The starting design was a 120-residue nanobody directed at a replication-relaxation family protein from Evansella, possibly a single domain of it. All structures and binding effects described here were computed, not measured.

Target: MIHRDKQIIKAVEKFRCLERYHIERMFFNHCQRPQNNANISLKRLRDRGYLVKAPSRMPYVYIPKSNTSIKRNSNKIDHFLAIADTFIDLAQPKTFDIEPRFNADVRPDIWVVFRNSPFYFEVQRTVYSQKVMQKKIDLYEEFYKSGEWQSFKWQPKNKKVFPYVILLSDCKYDLKTKNVKVFQFKSVHDILITLQTAK

Starting nanobody: QVQLQESGGGLVQAGGSLRLSCAASGSIFGIFFMGWYRQAPGKEREQVAGIFSDGGTNYADSVKGRFTISRDNDTVYLQMNSLKPEDTAVYYCAALIELRSSTGTLYLYWGQGTQVTVSS

Predicted structure:
Amino acid sequence: MIHRDKQIIKAVEKFRCLERYHIERMFFNHCQRPQNNANISLKRLRDRGYLVKAPSRMPYVYIPKSNTSIKRNSNKIDHFLAIADTFIDLAQPKTFDIEPRFNADVRPDIWVVFRNSPFYFEVQRTVYSQKVMQKKIDLYEEFYKSGEWQSFKWQPKNKKVFPYVILLSDCKYDLKTKNVKVFQFKSVHDILITLQTAK
Amino acid sequence: QVQLQESGGGLVQAGGSLRLSCAASGSIFGIFFMGWYRQAPGKEREQVAGIFSDGGTNYADSVKGRFTISRDNDTVYLQMNSLKPEDTAVYYCAALIELRSSTGTLYLYWGQGTQVTVSS
């Protein structure tokens, strides 16, 4: 098994599932025929039993044989594909944690370091009511108040930083927070052109 | 509820200067960030300069040293010196704004754009 094949398997395990598009962009983007090369590698890895495909999906969704828990869960697959899309759109940041877990009840979709700043992402696929979205944001306020985040290893030595919360949604929500800052964007492109770090 | 209005564009000879202004109006609680962007025909929109509420700034490499962003309350300015024909574009103002009705959350707003044309 070549080195790239091991990296592909690890990526599919990390993201829980990926399409050829993601593999193409992550591992074959500078190849002359990136789509063909990705297809060849994915077929080989599937034939050798490292990856399986989700049933009844086109384009194919690849799932690691080591963890097939989401194989038949269309909502979970769509969720993780949206996270993978976000990773690609952010230009593949080196620090990107999927569904981080805390003692607090908050469940961010992503924790990422982007342009030297930490962020939590809420990647919306379905339309939620104002009330449901406010409750999701209230969990970030509870997390802030808990102080759990101040002890994380990524924190700077001096003043502790609570990550900004990014809500990726086509819907605009009238949300209120006290301590937590929530930025609402329709796309990662809007993030890339507006949230640049000061020098 | 929020409007961004650009002004100060026009025609200028290479080597000249222009000063763009962008005023934000509406029920604004605060402005986290204001920036200038430009789009030349057939090209993608690119950031030119930005200024954060703490006074931090950033600039595109292509304009660094020639352009200066500054802010006075809800108005942002772009001083453009030593203008070049490649600076010709529609210039847009954008801002991340916190509304009085939904404090703690910020939304992205865009202006309509102002044309800058630099003749050789």

Numbering is sequential along each chain rather than by an antibody scheme, and residues numbered above 120 are the target's. The binder's CDR3 ran alongside a target strand, with Gly104 and Leu106 hydrogen bonding backbone to backbone with Val182 and Gln184, and Thr103 doing likewise with Thr177 in the neighbouring loop. Leu96 and Leu108 rested on the target's Phe185, while framework residues Tyr37 and Trp110 covered the helical Ile193. Each mutant was compared with the parent sequence, the best design up to that point.

## Mutant 1

Ser102Lys was strongly disfavored by the calculation. The serine had rested against the target's Asp174, but lysine formed no salt bridge there and only grazed Thr177. The binder's Thr105 also lost its packing on Leu175 and Val182, suggesting that the long side chain unsettled the loop.

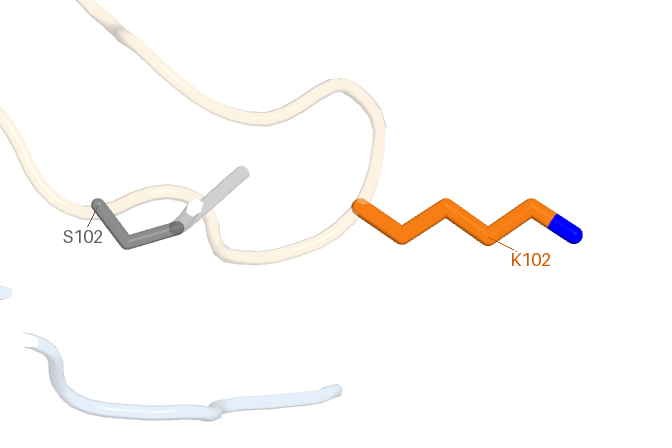
Ser102Lys, with the old binder laid onto the new pose, the old side chain gray and the new orange; target residues, blue in the close-ups, are too distant to appear here. Here and below, any dashes link polar atoms that lie close in one sampled model; the description keeps to bonds found in a majority of the models.

## Mutant 2

Ser101Gln + Thr105Gln + Tyr107Asp gave a far lower predicted affinity. No reliable binding mode emerged. Thr105 had packed on the target's Leu175 and Val182, and Tyr107 on Lys172 and Gln184; more polar replacements may have suited these surfaces poorly.

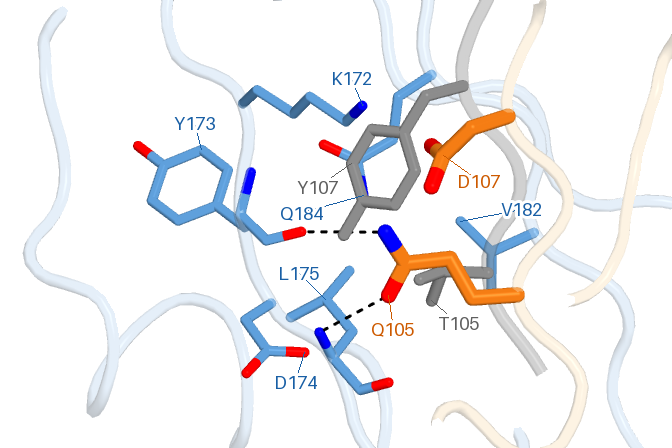
Thr105Gln and Tyr107Asp with the target's Lys172, Leu175, Val182 and Gln184.

## Mutant 3

Phe32Tyr + Thr103Pro + Leu106Val was expected to enhance affinity and became the parent sequence. Tyr32 traded packing on the target's Tyr164 and Phe183 for a hydrogen bond to Lys181. Pro103 kept the backbone bond to Thr177 and added packing on Lys176, while Val106 preserved the leucine's contacts. Proline may have stiffened the loop and valine favors strands, but their contributions were not separated.

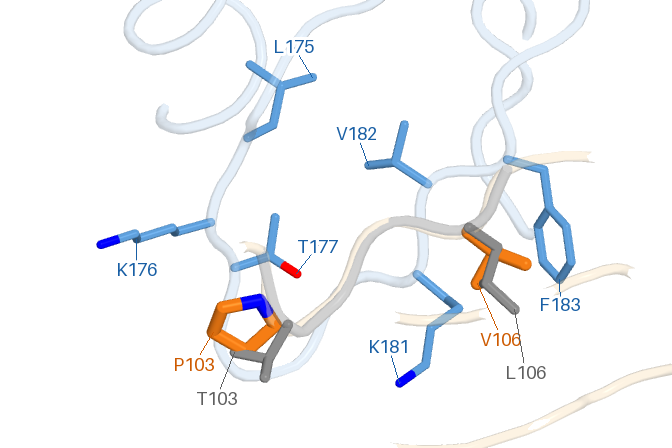
Thr103Pro and Leu106Val with the target's Lys176, Thr177, Lys181 and Phe183.

## Mutant 4

With Ser102Arg + Tyr107His + Leu108Trp, the modelled interface deteriorated severely. The binder could not be placed with confidence. Arginine again put a long cation at 102, and tryptophan may have been too large for the leucine's place among the target's Phe185, Asp190 and Thr194.

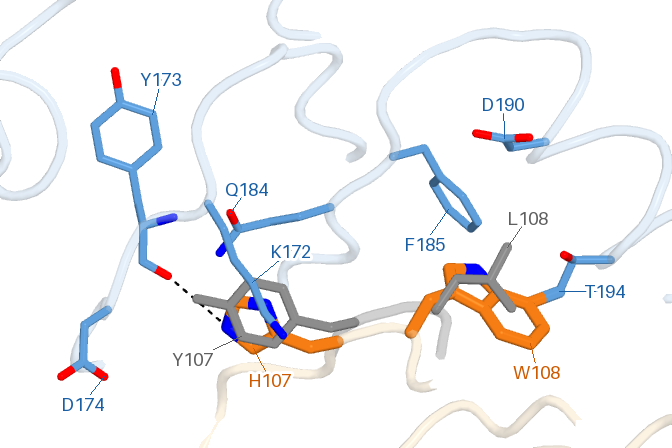
Tyr107His and Leu108Trp with the target's Lys172, Gln184, Phe185, Asp190 and Thr194.

## Mutant 5

Ser101Tyr was expected to be a weaker binder. Serine had only brushed the target's Lys176, and the ring made similarly faint contact with Asp174 and Lys176. These contacts did not explain the decline.

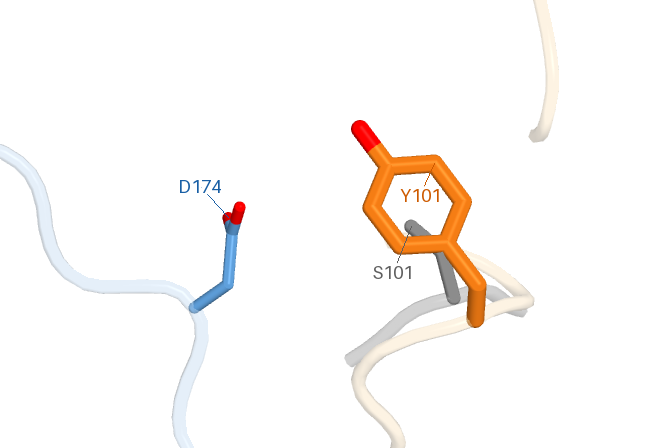
Ser101Tyr beside the target's Asp174.

## Mutant 6

Phe52Asn + Thr105Ile was favored by the calculation, and both mutations were carried forward. In the parent sequence, Thr105 had only skimmed the target's Leu175, Val182 and Gln184; isoleucine packed on all three and on Lys176. Phe52 had no stable contact by then, and asparagine merely brushed Gln196 and Thr197. Fuller hydrophobic packing at 105 was the likelier cause, though it was not tested alone.

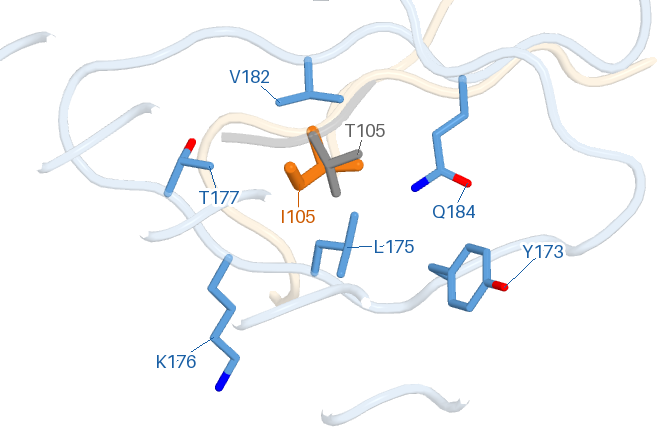
Thr105Ile with the target's Leu175, Lys176, Val182 and Gln184.

## Mutant 7

For Tyr107His + Leu108Tyr, predicted affinity was much lower. Histidine retained the packing on the target's Lys172 and Gln184. Tyr108 kept Phe185 and gained a backbone bond to Lys172, but gave up Asp190 and Thr194. The binder shifted and its Tyr109 lost a hydrogen bond to Lys172, perhaps because the ring at 108 fitted poorly between strand and helix.

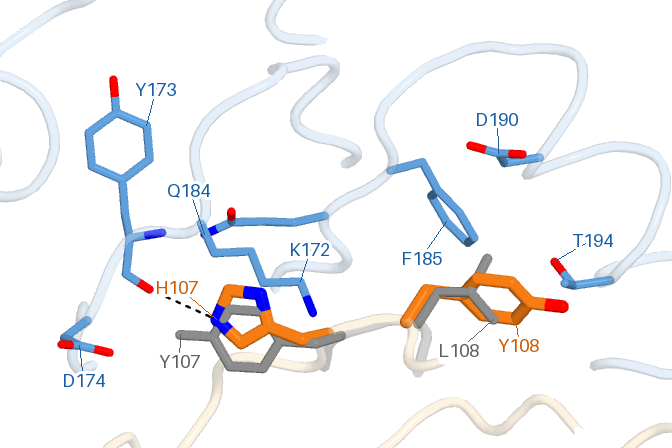
Tyr107His and Leu108Tyr with the target's Lys172, Phe185, Asp190 and Thr194.

## Mutant 8

Gly104Ala was expected to reduce affinity sharply. The backbone bond to the target's Val182 survived, but the binder's Pro103 lost its backbone pairing with Thr177, and Tyr109 its bond to Lys172. Such a cost for one methyl group suggested that the loop needed glycine's small size or backbone freedom.

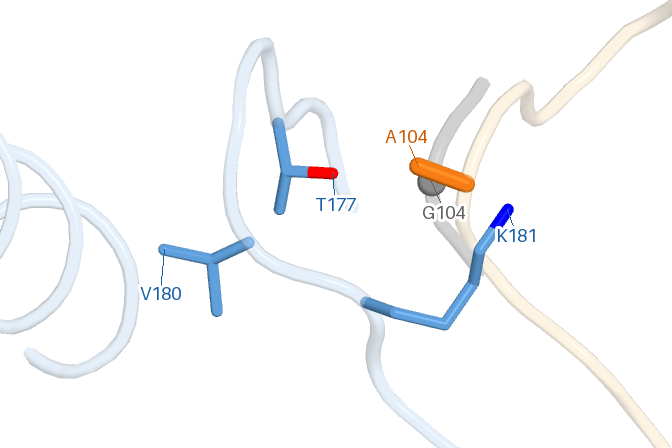
Gly104Ala with the target's Thr177, Val180 and Lys181.

## Mutant 9

The calculation heavily disfavored Glu98Gln + Ser102Ile + Gly104Pro, and found no dependable pose. Glutamine removed the charge behind Glu98's salt bridge to the target's Lys181, and isoleucine added bulk at 102. Proline, rigid and lacking an amide hydrogen, was probably ill suited to glycine's pairing with Val182.

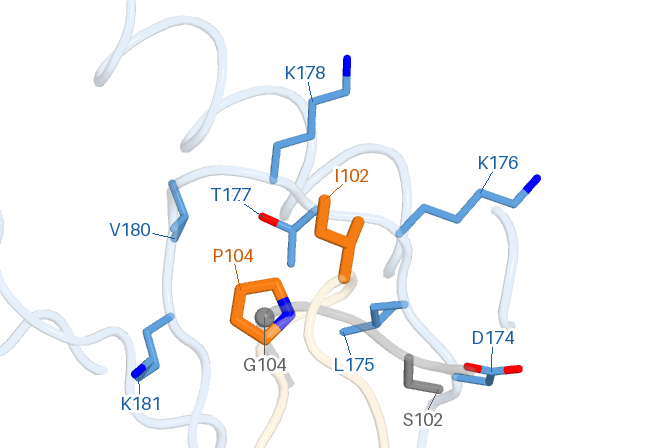
Ser102Ile and Gly104Pro with the target's Asp174, Lys176, Thr177 and Lys181.

## Mutant 10

Tyr32Glu + Asn58Thr + Leu108Asn was expected to be a far weaker binder. Its placement was uncertain. Asn58 had scarcely reached the target, so the likelier causes were losing the Tyr32 ring from Lys181 and Phe183 and putting a polar amide where Leu108 had packed on Phe185.

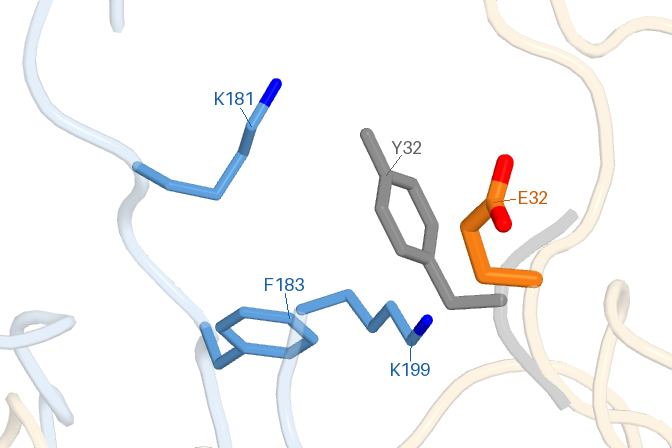
Tyr32Glu, laid onto the earlier design's pose, with the target's Lys181, Phe183 and Lys199.

## Mutant 11

With Tyr107Ser, the modelled interface improved, giving a new parent sequence. Serine still touched the target's Lys172 and replaced ring packing on Gln184 with a hydrogen bond. The binder's Ser102 gained a bond to the Leu175 backbone, and the Leu108 backbone one to Lys172, although Tyr109 lost its bond to that lysine and Tyr32 its packing on Phe183. The smaller side chain may have let CDR3 settle more closely.

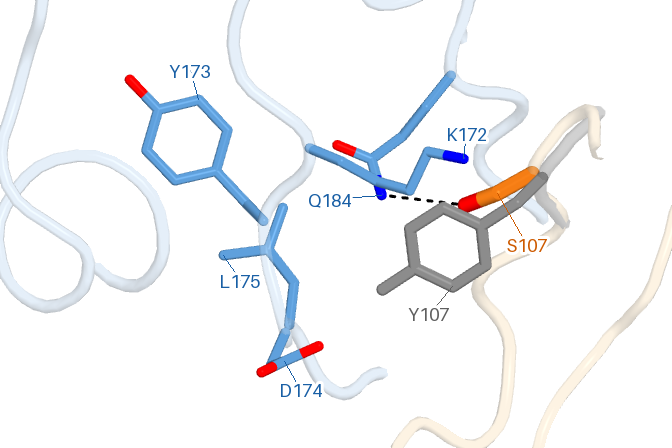
Tyr107Ser with the target's Lys172, Leu175 and Gln184.

## Mutant 12

Ser101Lys left predicted affinity essentially unchanged and was not kept. Where serine had hardly met the target's Lys176, lysine formed a salt bridge with Asp174. At the interface edge, that pairing may only have repaid the cost of ordering and desolvating the side chain.

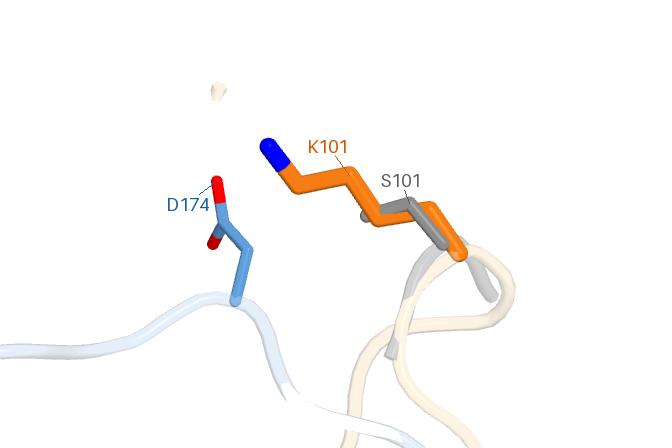
Ser101Lys beside the target's Asp174.

## Mutant 13

Ser107Arg + Tyr109Leu lowered predicted affinity. Arginine reached the backbone of the target's Tyr173 and packed on Gln184, but no longer hydrogen bonded to it. Neither new residue held Lys172, and the backbone bond from the binder's Leu108 disappeared too. Releasing that lysine plausibly outweighed the new contacts.

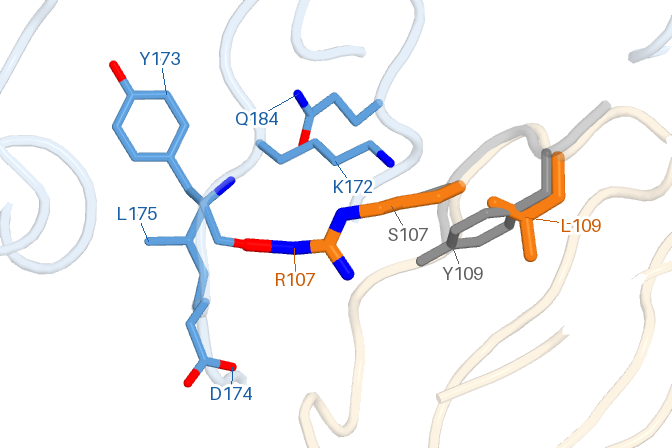
Ser107Arg and Tyr109Leu with the target's Lys172, Tyr173 and Gln184.

## Mutant 14

Leu96Gln + Ser102Phe + Gly104Gln was expected to reduce affinity greatly. No convincing pose was obtained. Leu96 had packed on the target's Phe183, Phe185, Thr194 and Leu195, a largely nonpolar surface unlikely to suit glutamine. Phenylalanine removed the hydroxyl that had bonded to the Leu175 backbone, and the glycine was again replaced.

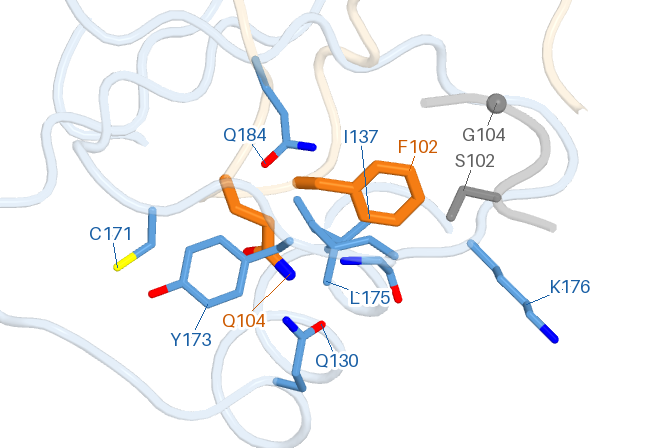
Ser102Phe and Gly104Gln, laid onto the earlier design's pose, with target residues including Asp174, Leu175 and Lys176.

## Mutant 15

The modelled interface deteriorated markedly with Pro103Thr + Ile105Val + Val106Ala. Backbone pairing persisted, and Val105 touched the same target residues as isoleucine. However, Thr103 lost the packing on Lys176 and Ala106 that on Lys181, while the binder's Glu98 lost its salt bridge. Backbone pairing apparently needed the support of side-chain packing.

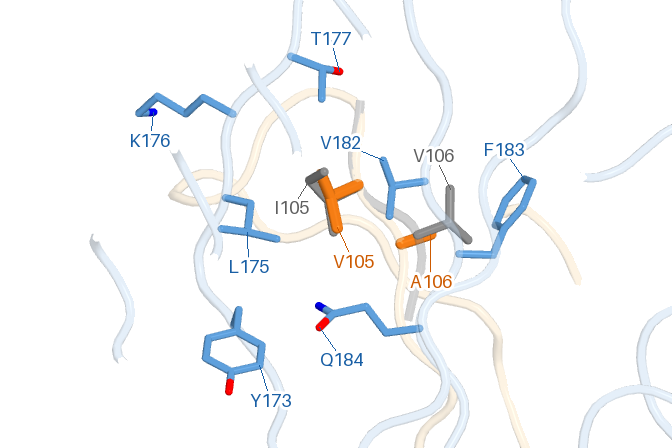
Ile105Val and Val106Ala with the target's Leu175, Val182, Phe183 and Gln184.

## Mutant 16

Phe33Asn + Asn52Gly + Gly104Asp was strongly disfavored by the calculation. Asn33 exchanged packing on the target's Thr194 for a bond to its backbone, and Gly52 made no lasting contact. Asp104 gained a salt bridge to Lys181, but the binder shifted, Ser102 let go of Leu175, and Pro103 lost its packing on Lys176 and backbone pairing with Thr177. As with alanine, a side chain at 104 seemed to displace the loop.

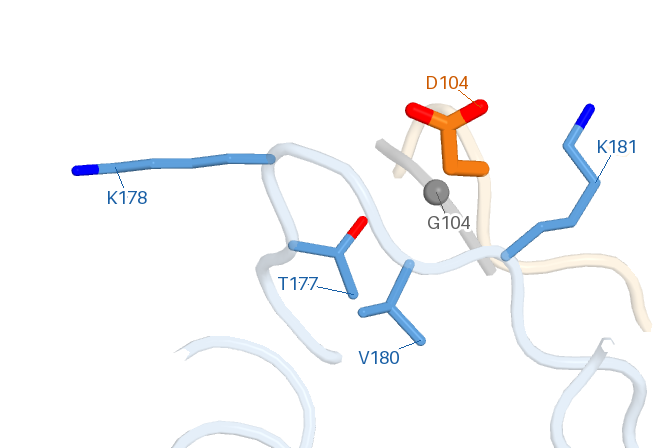
Gly104Asp with the target's Thr177, Val180 and Lys181.

## The resulting design

Mutant 11 was the best overall, carrying Phe32Tyr + Phe52Asn + Thr103Pro + Thr105Ile + Leu106Val + Tyr107Ser. Its interface was confidently modelled, and its predicted affinity was far higher than that of the starting design.

Final sequence: QVQLQESGGGLVQAGGSLRLSCAASGSIFGIYFMGWYRQAPGKEREQVAGINSDGGTNYADSVKGRFTISRDNDTVYLQMNSLKPEDTAVYYCAALIELRSSPGIVSLYWGQGTQVTVSS

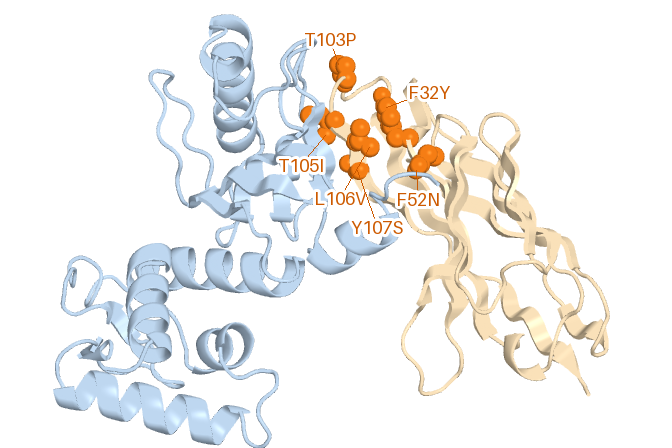
The final complex, with the target pale blue, the binder pale orange and side chains that differ from the start as orange spheres.

The predictions favored a CDR3 paired by its backbone with the target's Thr177, Val182 and Gln184. Small residues suited binder positions 102, 104 and 107: serine bonding to the Leu175 backbone, glycine against the strand, and serine bonding to Gln184. These preferences were the clearest, each being supported by a single mutation.

Combined mutations pointed to hydrophobic packing from Pro103, Ile105 and Val106, and to leucines at 96 and 108 on the target's Phe185 and the adjacent helix. The binder's Tyr32 and Glu98 held Lys181, Tyr109 rested on Lys172, and Tyr37 and Trp110 covered Ile193.

The calculations argued against any side chain at 104 and bulk at 102, and less directly against aromatic or polar residues at 108 and trimming 105 and 106. Position 101 offered no predicted gain, and a new salt bridge alone was not enough to improve a design.